Sequence changes in a minibinder designed against elongation factor P

The target is elongation factor P from the Microgenomates group, with the sequence: MKVTASSLKKGDFVELNGSIFTVVKFEHNFHGRGSANIRIKVKNVATGGTTENTFKPDNLIEQISVESTLMQFLFAGSDTLTFMNEQTYEQFELDKDLVGEFLPYLKEGQQMYVLFHNDKALAVRPPQSVRLQVIEAEDAVKGDTATNAKKPVTLETGAVVYVPLFIKKGEVITIDPETGSYIERA

The starting design is a 64-residue minibinder: MEKLFKNIEALADMLEEERQLYRRRGGRFTPEERHRALVLIRLIREYSDRLARAIRHDGRHGHR

This is the structural model for those sequences.
């Protein structure tokens, strides 16, 4: 469906020159009377490459409709991740690059929405928090009263995060995967 | 509750596929096959526990 450049929002999908992109960021630039421009930073869903494009507000751009499908992660391979559709139970493989920075927090059984267009995965919507078990933690140093004192722990997925000193091996904690920050005990 | 049954069934079907590979190799798993089988077994156990809890509650709640 064609839409005006000015109507696009962060997270929208567009087709440009035969490739599909997602809108990462945009800004309005004014260069005098009647010459307003919209600079749109987009990310190629196939390559991960980012580019900036400039449009007039009324330029027409092909917007892509996507289907959001709840899926469950099963297995990591060398370059791909195997997911299962939660409605049909069909398997499909997703490129690790689509999961991106969430990958260190991805545990088998994790559910997330995957965005499709014409049966091709375009992106994932990772959860805003995850619950993961601590598998390694050192004992806190006694008498440490430093403000906001934190220690590193290793999660069951292998990721390292900094947590309050009272967190112990075996505990399940809630993590913000976007920032890599401890939120709370689970 | 029906989704829990379906998840168990789907995971079990995948585990059966791994068992067929095991049989074709004369009773052996590759490291990757072993890993996949263990993941499937763990997930089946997790879903089975959830299903058992759901069944225990349904004995009183299924009439509502």
């Amino acid at each position: 469906m064609k839409v005006t450049a000015s109507s696009l929002k962060k997270g929208d999908f567009v087709e440009l020159n035969g490739s599909i992109f997602t809108v990462v960021k945009f800004e309005h630039n004014f260069h005098g009377r009647g010459s307003a421009n919209i600079r749109i930073k987009v990310k190629n869903v196939a390559t991960g490459g980012t580019t900036e494009n400039t449009f007039k507000p009324d330029n027409l751009i092909e917007q892509i409709s996507v289907e959001s499908t709840l899926m469950q992660f099963l297995f990591a391979g060398s370059d791909t991740l195997t997911f299962m559709n939660e409605q049909t139970y069909e398997q499909f493989e997703l490129d690790k690059d689509l999961v991106g920075e969430f990958l260190p927090y991805l545990k088998e059984g994790q559910q997330m929405y995957v965005l499709f267009h014409n049966d091709k995965a375009l992106a994932v919507r990772p959860p805003q928090s995850v619950r993961l078990q601590v598998i390694e933690a050192e004992d806190a140093v006694k008498g440490d009263t430093a403000t906001n004192a934190k220690k590193p722990v290793t999660l069951e997925t292998g990721a390292v995060v900094y947590v309050p000193l009272f967190i112990k091996k075996g505990e399940v904690i809630t993590i913000d995967p976007e920032t890599g920050s401890y939120i709370e005990r689970a | 509750m029906e989704k829990l049954f379906k998840n168990i069934e789907a995971l079990a079907d995948m585990l059966e596929e791994e068992r067929q590979l095991y049989r074709r190799r004369g009773g052996r798993f590759t490291p990757e096959e072993r890993h996949r089988a263990l993941v499937l077994i763990r997930l089946i156990r997790e879903y089975s526990d959830r299903l058992a809890r759901a069944i225990r509650h349904d004995g009183r709640h299924g009439h509502r």

All structures and outcomes described here are computed predictions, and none has been tested by experiment.

The first trial makes the change N7W in the binder's first helix, which is predicted to hinder binding. The original asparagine hydrogen-bonds to target Q72 and E86. Tryptophan keeps a bond to E86 and spreads across Q72, M84 and Y89, but the bond to Q72 disappears, as does the packing of binder Y47 against that residue. The added surface apparently fails to repay these losses, so the starting sequence remains the working design.

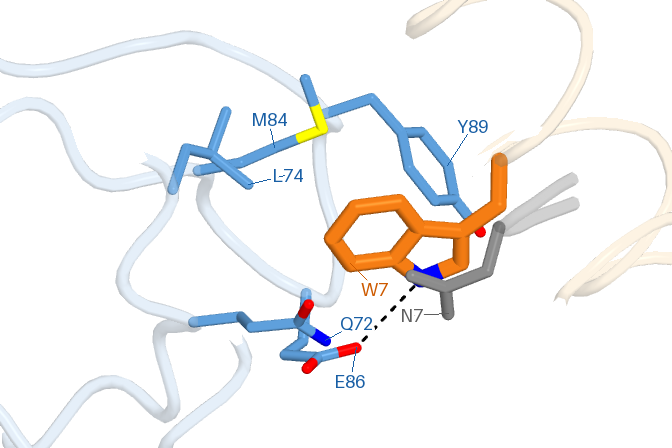
N7W beside target Q72, M84, E86 and Y89, with the old side chain in gray, the new one in orange and target residues in blue. In every panel, a dashed line is a polar contact in that particular model; the text goes by what most predictions agree on, which may be fewer bonds.

The second trial looks at K6A with N7Y, and the predicted call is reduced binding. Alanine still meets target Y89, while tyrosine covers the same patch as tryptophan, bonding to Q72 instead of E86. Binder Y47 again stops packing against Q72, and binder R42 trades its salt bridge with target E108 for a backbone hydrogen bond. A large ring may suit position 7 poorly, although K6A could share responsibility. Neither change is kept.

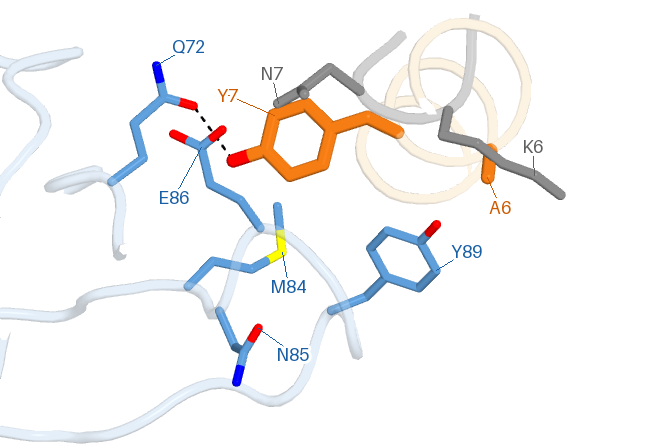
N7Y and K6A near target Q72, M84, E86 and Y89.

N7L and R56E in the binder are expected to leave affinity for the target about the same. Leucine gives up the hydrogen bonds of asparagine and rests against target Y89, which suggests that those bonds are dispensable. Position 56, in the second helix, has no lasting contact with the target before or after. The working design stands.

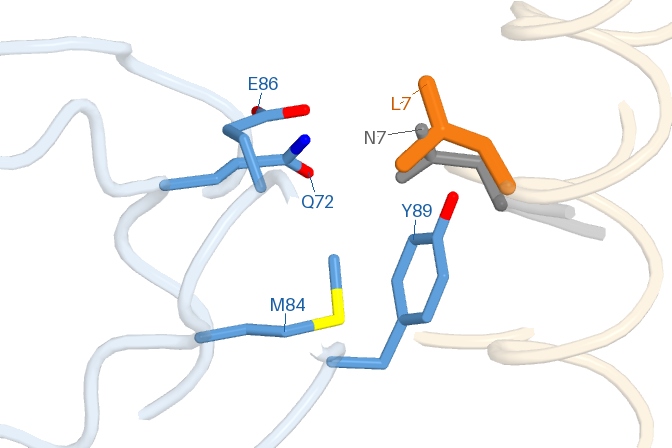
N7L with target Q72, M84, E86 and Y89.

For this binder, K3V with A10R is predicted to hinder binding severely. In the working design, K3 only grazes target Q87 and Y89, whereas A10 sits against Y89. The variant cannot be placed reliably on the target and is discarded. A long, charged arginine plausibly does not fit where a methyl group meets the ring, but the pairing leaves this unproven.

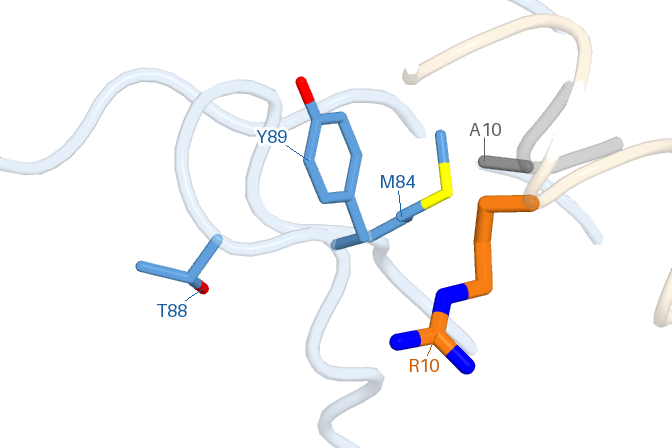
A10R near target M84, T88 and Y89.

Turning to the second helix, the predicted call for L40F with R42Y is greatly reduced binding. Before the changes, L40 lies against target F75 and R42 forms a salt bridge with target E108. Phenylalanine might crowd F75, and tyrosine cannot supply the positive charge. With no dependable model of the complex, these possibilities cannot be separated, and both changes are dropped.

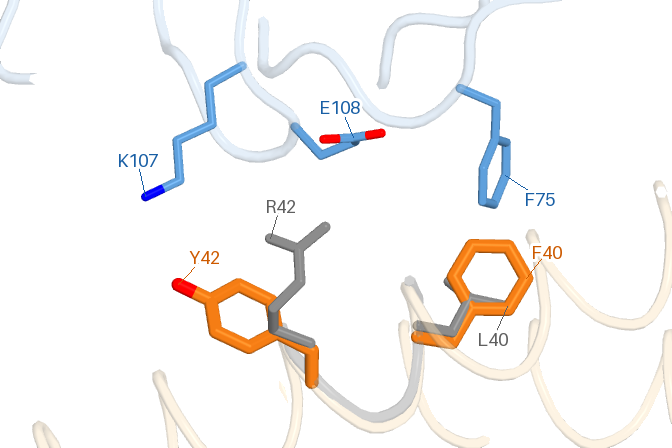
R42Y and L40F, laid onto the earlier design's pose, with target F75, K107 and E108.

K3M and N7A are together expected to lower affinity sharply. They remove a positive charge near the target loop carrying E86 and Q87, along with the hydrogen bonds to Q72 and E86, and no credible binding arrangement emerges. Since leucine is tolerated at position 7, those bonds alone are an unlikely explanation. Alanine may be too small, or the lysine may matter more than its light contact implies. The working design is unaltered.

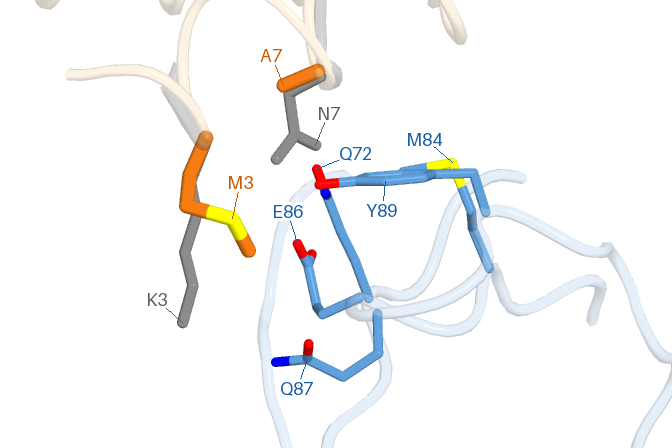
K3M and N7A, laid onto the earlier design's pose, near target Q72, M84, E86, Q87 and Y89.

The combination of N7Q and R36E is predicted to hinder binding severely. Glutamine lengthens the amide side chain that reaches target Q72 and E86, while glutamate replaces an arginine lying against target F75. The model gives no trustworthy complex. A shorter, negative side chain could be a poor partner for the aromatic ring, although this trial cannot distinguish that from an effect of N7Q. The pair is set aside.

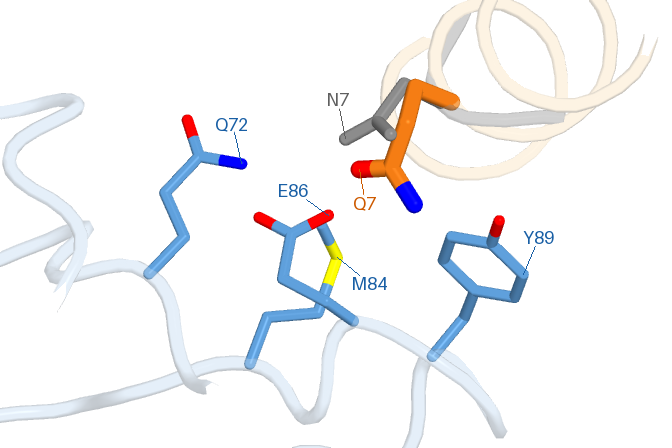
N7Q, laid onto the earlier design's pose, with target Q72, M84, E86 and Y89.

The next trial examines N7L with M14I, for which the prediction is enhanced binding. Leucine only brushes target Q72, M84, E86 and Y89. Methionine at position 14 touches target L74, M84 and Q91; isoleucine retains Q91, and binder L11 now settles against M84. The shorter, branched residue may let the first helix seat better on these strands. The neutral earlier trial containing N7L points toward M14I as the cause, though M14I is never tried alone. Both changes enter the working design.

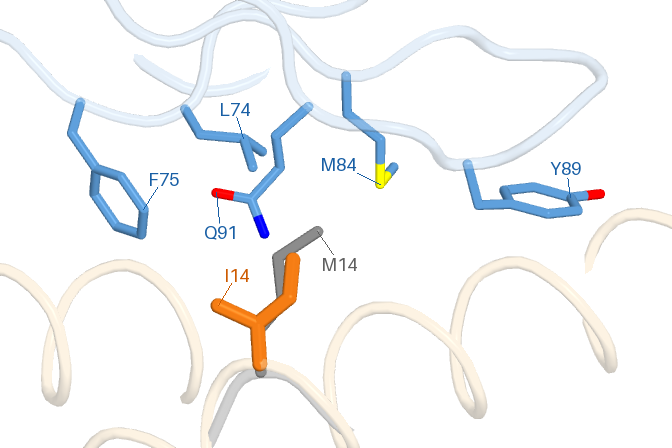
M14I among target L74, F75, M84, Y89 and Q91.

H35Y, in the binder's second helix, is expected to raise affinity for the target. Histidine makes only glancing contact with target E108. Tyrosine lies against F75 and E108 and hydrogen-bonds to both E108 and the backbone of A76, while binder L43 gains contact with target G109. Tyrosine seems well matched to this site, offering a ring for the hydrophobic surface and a hydroxyl for the polar groups beside it. The change is carried forward.

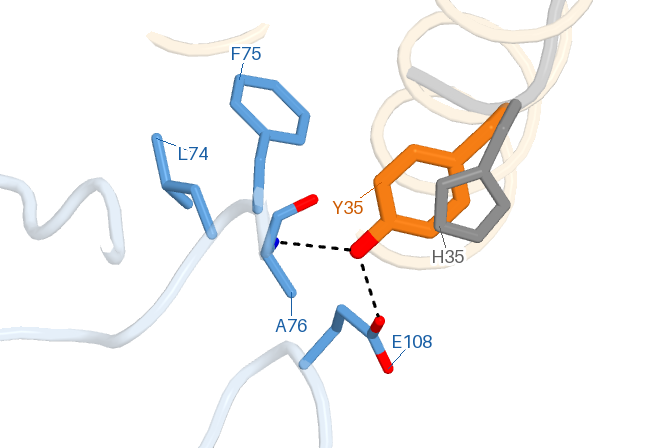
H35Y with target L74, F75, A76 and E108.

For this binder, K3R with K6R is predicted to be roughly binding-neutral. In the working design, K3 now forms a salt bridge with target E86 and a hydrogen bond to its backbone. Arginine keeps the salt bridge without the backbone bond, and R6 leans on target Y89 as lysine does. Both changes preserve a long, positive side chain, which probably explains the similar result. The lysines stay.

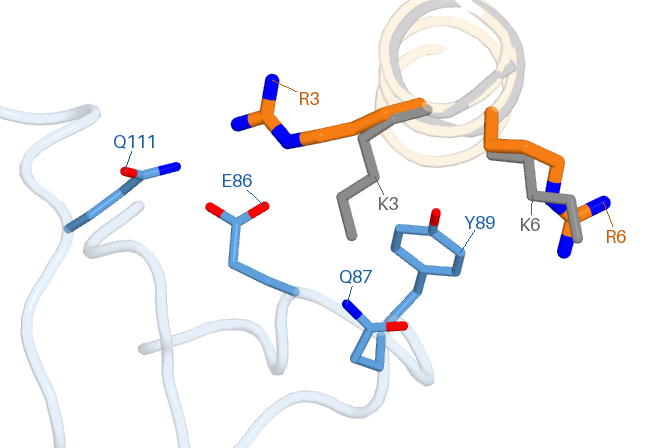
K3R and K6R near target E86, Q87 and Y89.

Y35H is then examined with R36E, and the predicted call is greatly reduced binding. The changes remove the tyrosine that links target F75, A76 and E108, as well as the arginine against F75, and the binder's position becomes uncertain. Histidine at position 35 is compatible with a modelled complex in the preceding working design, which differs from this variant only by R36E. Glutamate therefore appears to account for the further loss. Neither change is adopted.

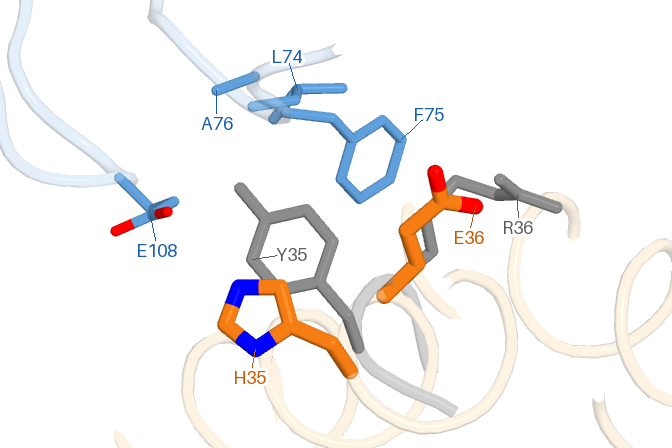
Y35H and R36E, laid onto the earlier design's pose, with target L74, F75, A76 and E108.

A52E in the binder is expected to leave affinity essentially intact. Neither residue makes a persistent contact with the target from this part of the second helix, so the new charge presumably faces solvent. Binder K3 gains some packing against target E86, without evident benefit, and alanine is retained.

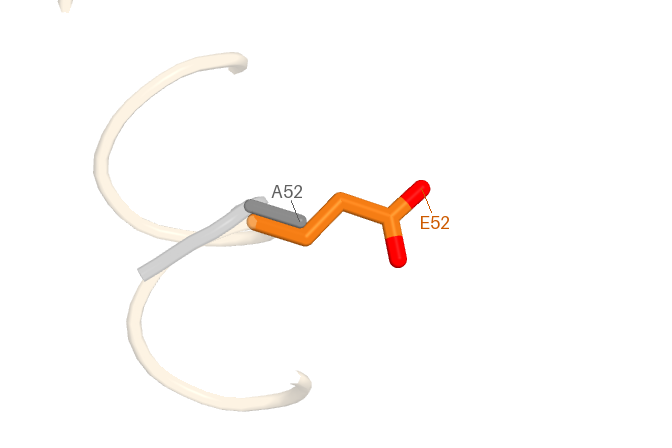
A52E, with no target residue close enough to be drawn.

R36V on its own is predicted to hinder binding severely. Arginine lies against target F75, whereas the valine variant yields no convincing complex. As valine is uncharged, the acidity of glutamate cannot be the whole problem at this position. Both replacements are short and lack a positive charge, suggesting that the ring favors the reach of arginine, its cationic tip, or both. R36 remains.

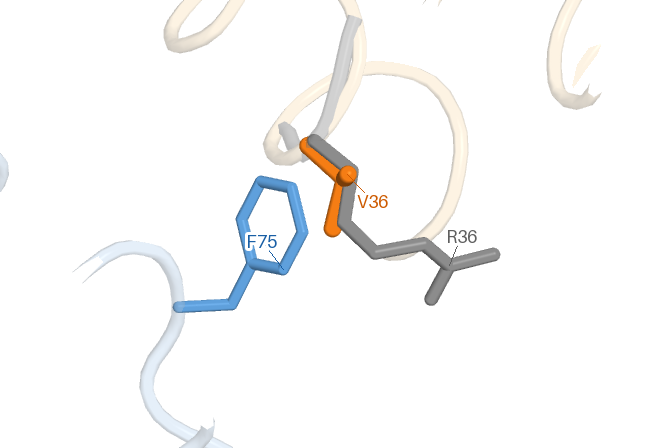
R36V, laid onto the earlier design's pose, beside target F75.

For K3R with L11Y, the predicted call is little difference in binding. R3 maintains the salt bridge to target E86. Tyrosine preserves the contact of leucine with target M84 and also reaches Q72, packing against it and forming a hydrogen bond, but binder L43 loses touch with target G109. The gains and losses may cancel, and the working design stays as it is.

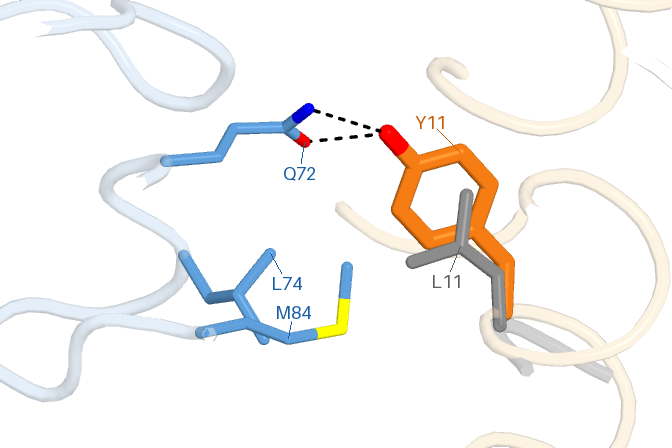
L11Y with target Q72, L74 and M84.

K3R alone is expected to leave affinity about where it is. The salt bridge to target E86 again survives while the backbone hydrogen bond does not, so the charge seems to matter more than that bond. The result also implies that K6R and L11Y are each close to neutral. Lysine is kept.

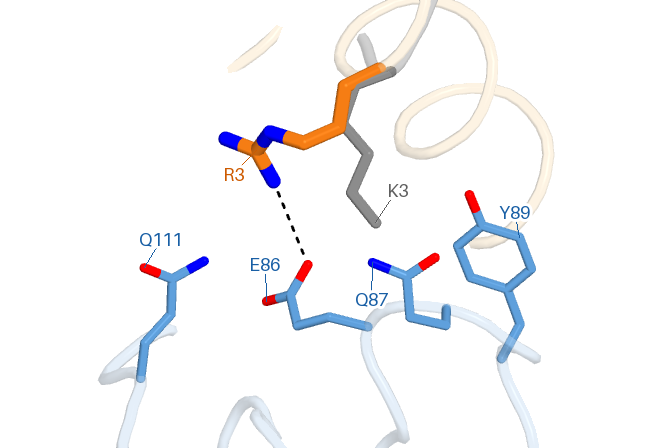
K3R near target E86, Q87 and Y89.

For this binder, V39N is predicted to hinder binding severely. Valine, in the second helix, touches both target F75 and E108; asparagine stays against E108 but loses F75. The side chains are similar in size, so the likely cause is the placement of a polar amide where the ring needs a hydrophobic neighbor. The change is not kept.

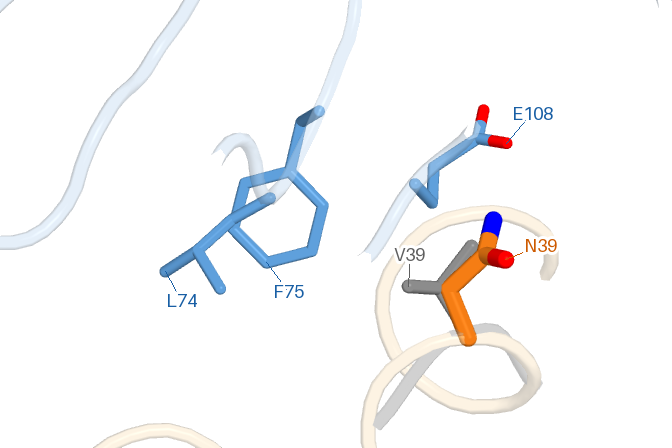
V39N with target L74, F75 and E108.

The best design overall carries N7L, M14I and H35Y. It is predicted to bind far better than the starting design, with a confidently modelled interface, and its sequence is: MEKLFKLIEALADILEEERQLYRRRGGRFTPEERYRALVLIRLIREYSDRLARAIRHDGRHGHR

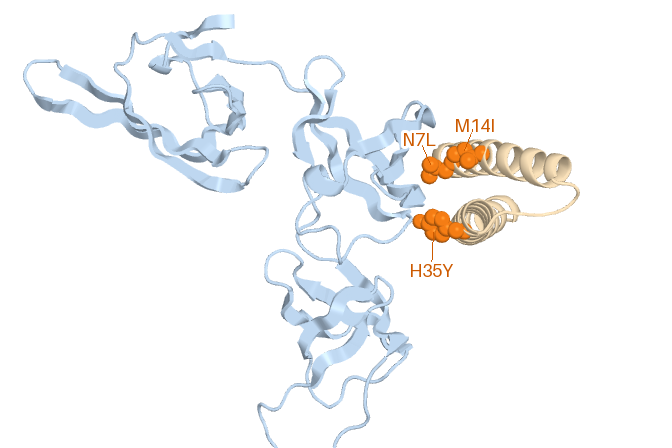
The whole final complex, with the target in pale blue, the binder in pale orange and the side chains that differ from the start as orange spheres.

The predictions favor a binder that encloses target F75, which in the final model is met by binder I14, Y35, R36, V39 and L40. The clearest preferences are tyrosine at position 35, which also bonds to target A76 and E108, arginine at 36, and a small hydrophobic residue at 39. Further along that helix, R42 bonds to the backbone of target E108 despite lying near the like charge of K107, L43 covers target G109, and Y47 bonds to target Q72.

On the first helix, the predictions favor lysine or arginine at position 3 for target E86, and accept either at 6 against target Y89. The best design keeps a small alanine at 10 against that ring and pairs leucine at 7 with isoleucine at 14, while leucine or tyrosine at 11 covers target M84. Positions 52 and 56 lie away from the interface and appear to tolerate glutamate. The predictions argue against large aromatic residues at 7, short or acidic residues at 36, and a polar residue at 39. Added bulk at 10 or 40 and loss of the positive charge at 3 or 42 also warrant caution, although these are seen only in combination with other changes.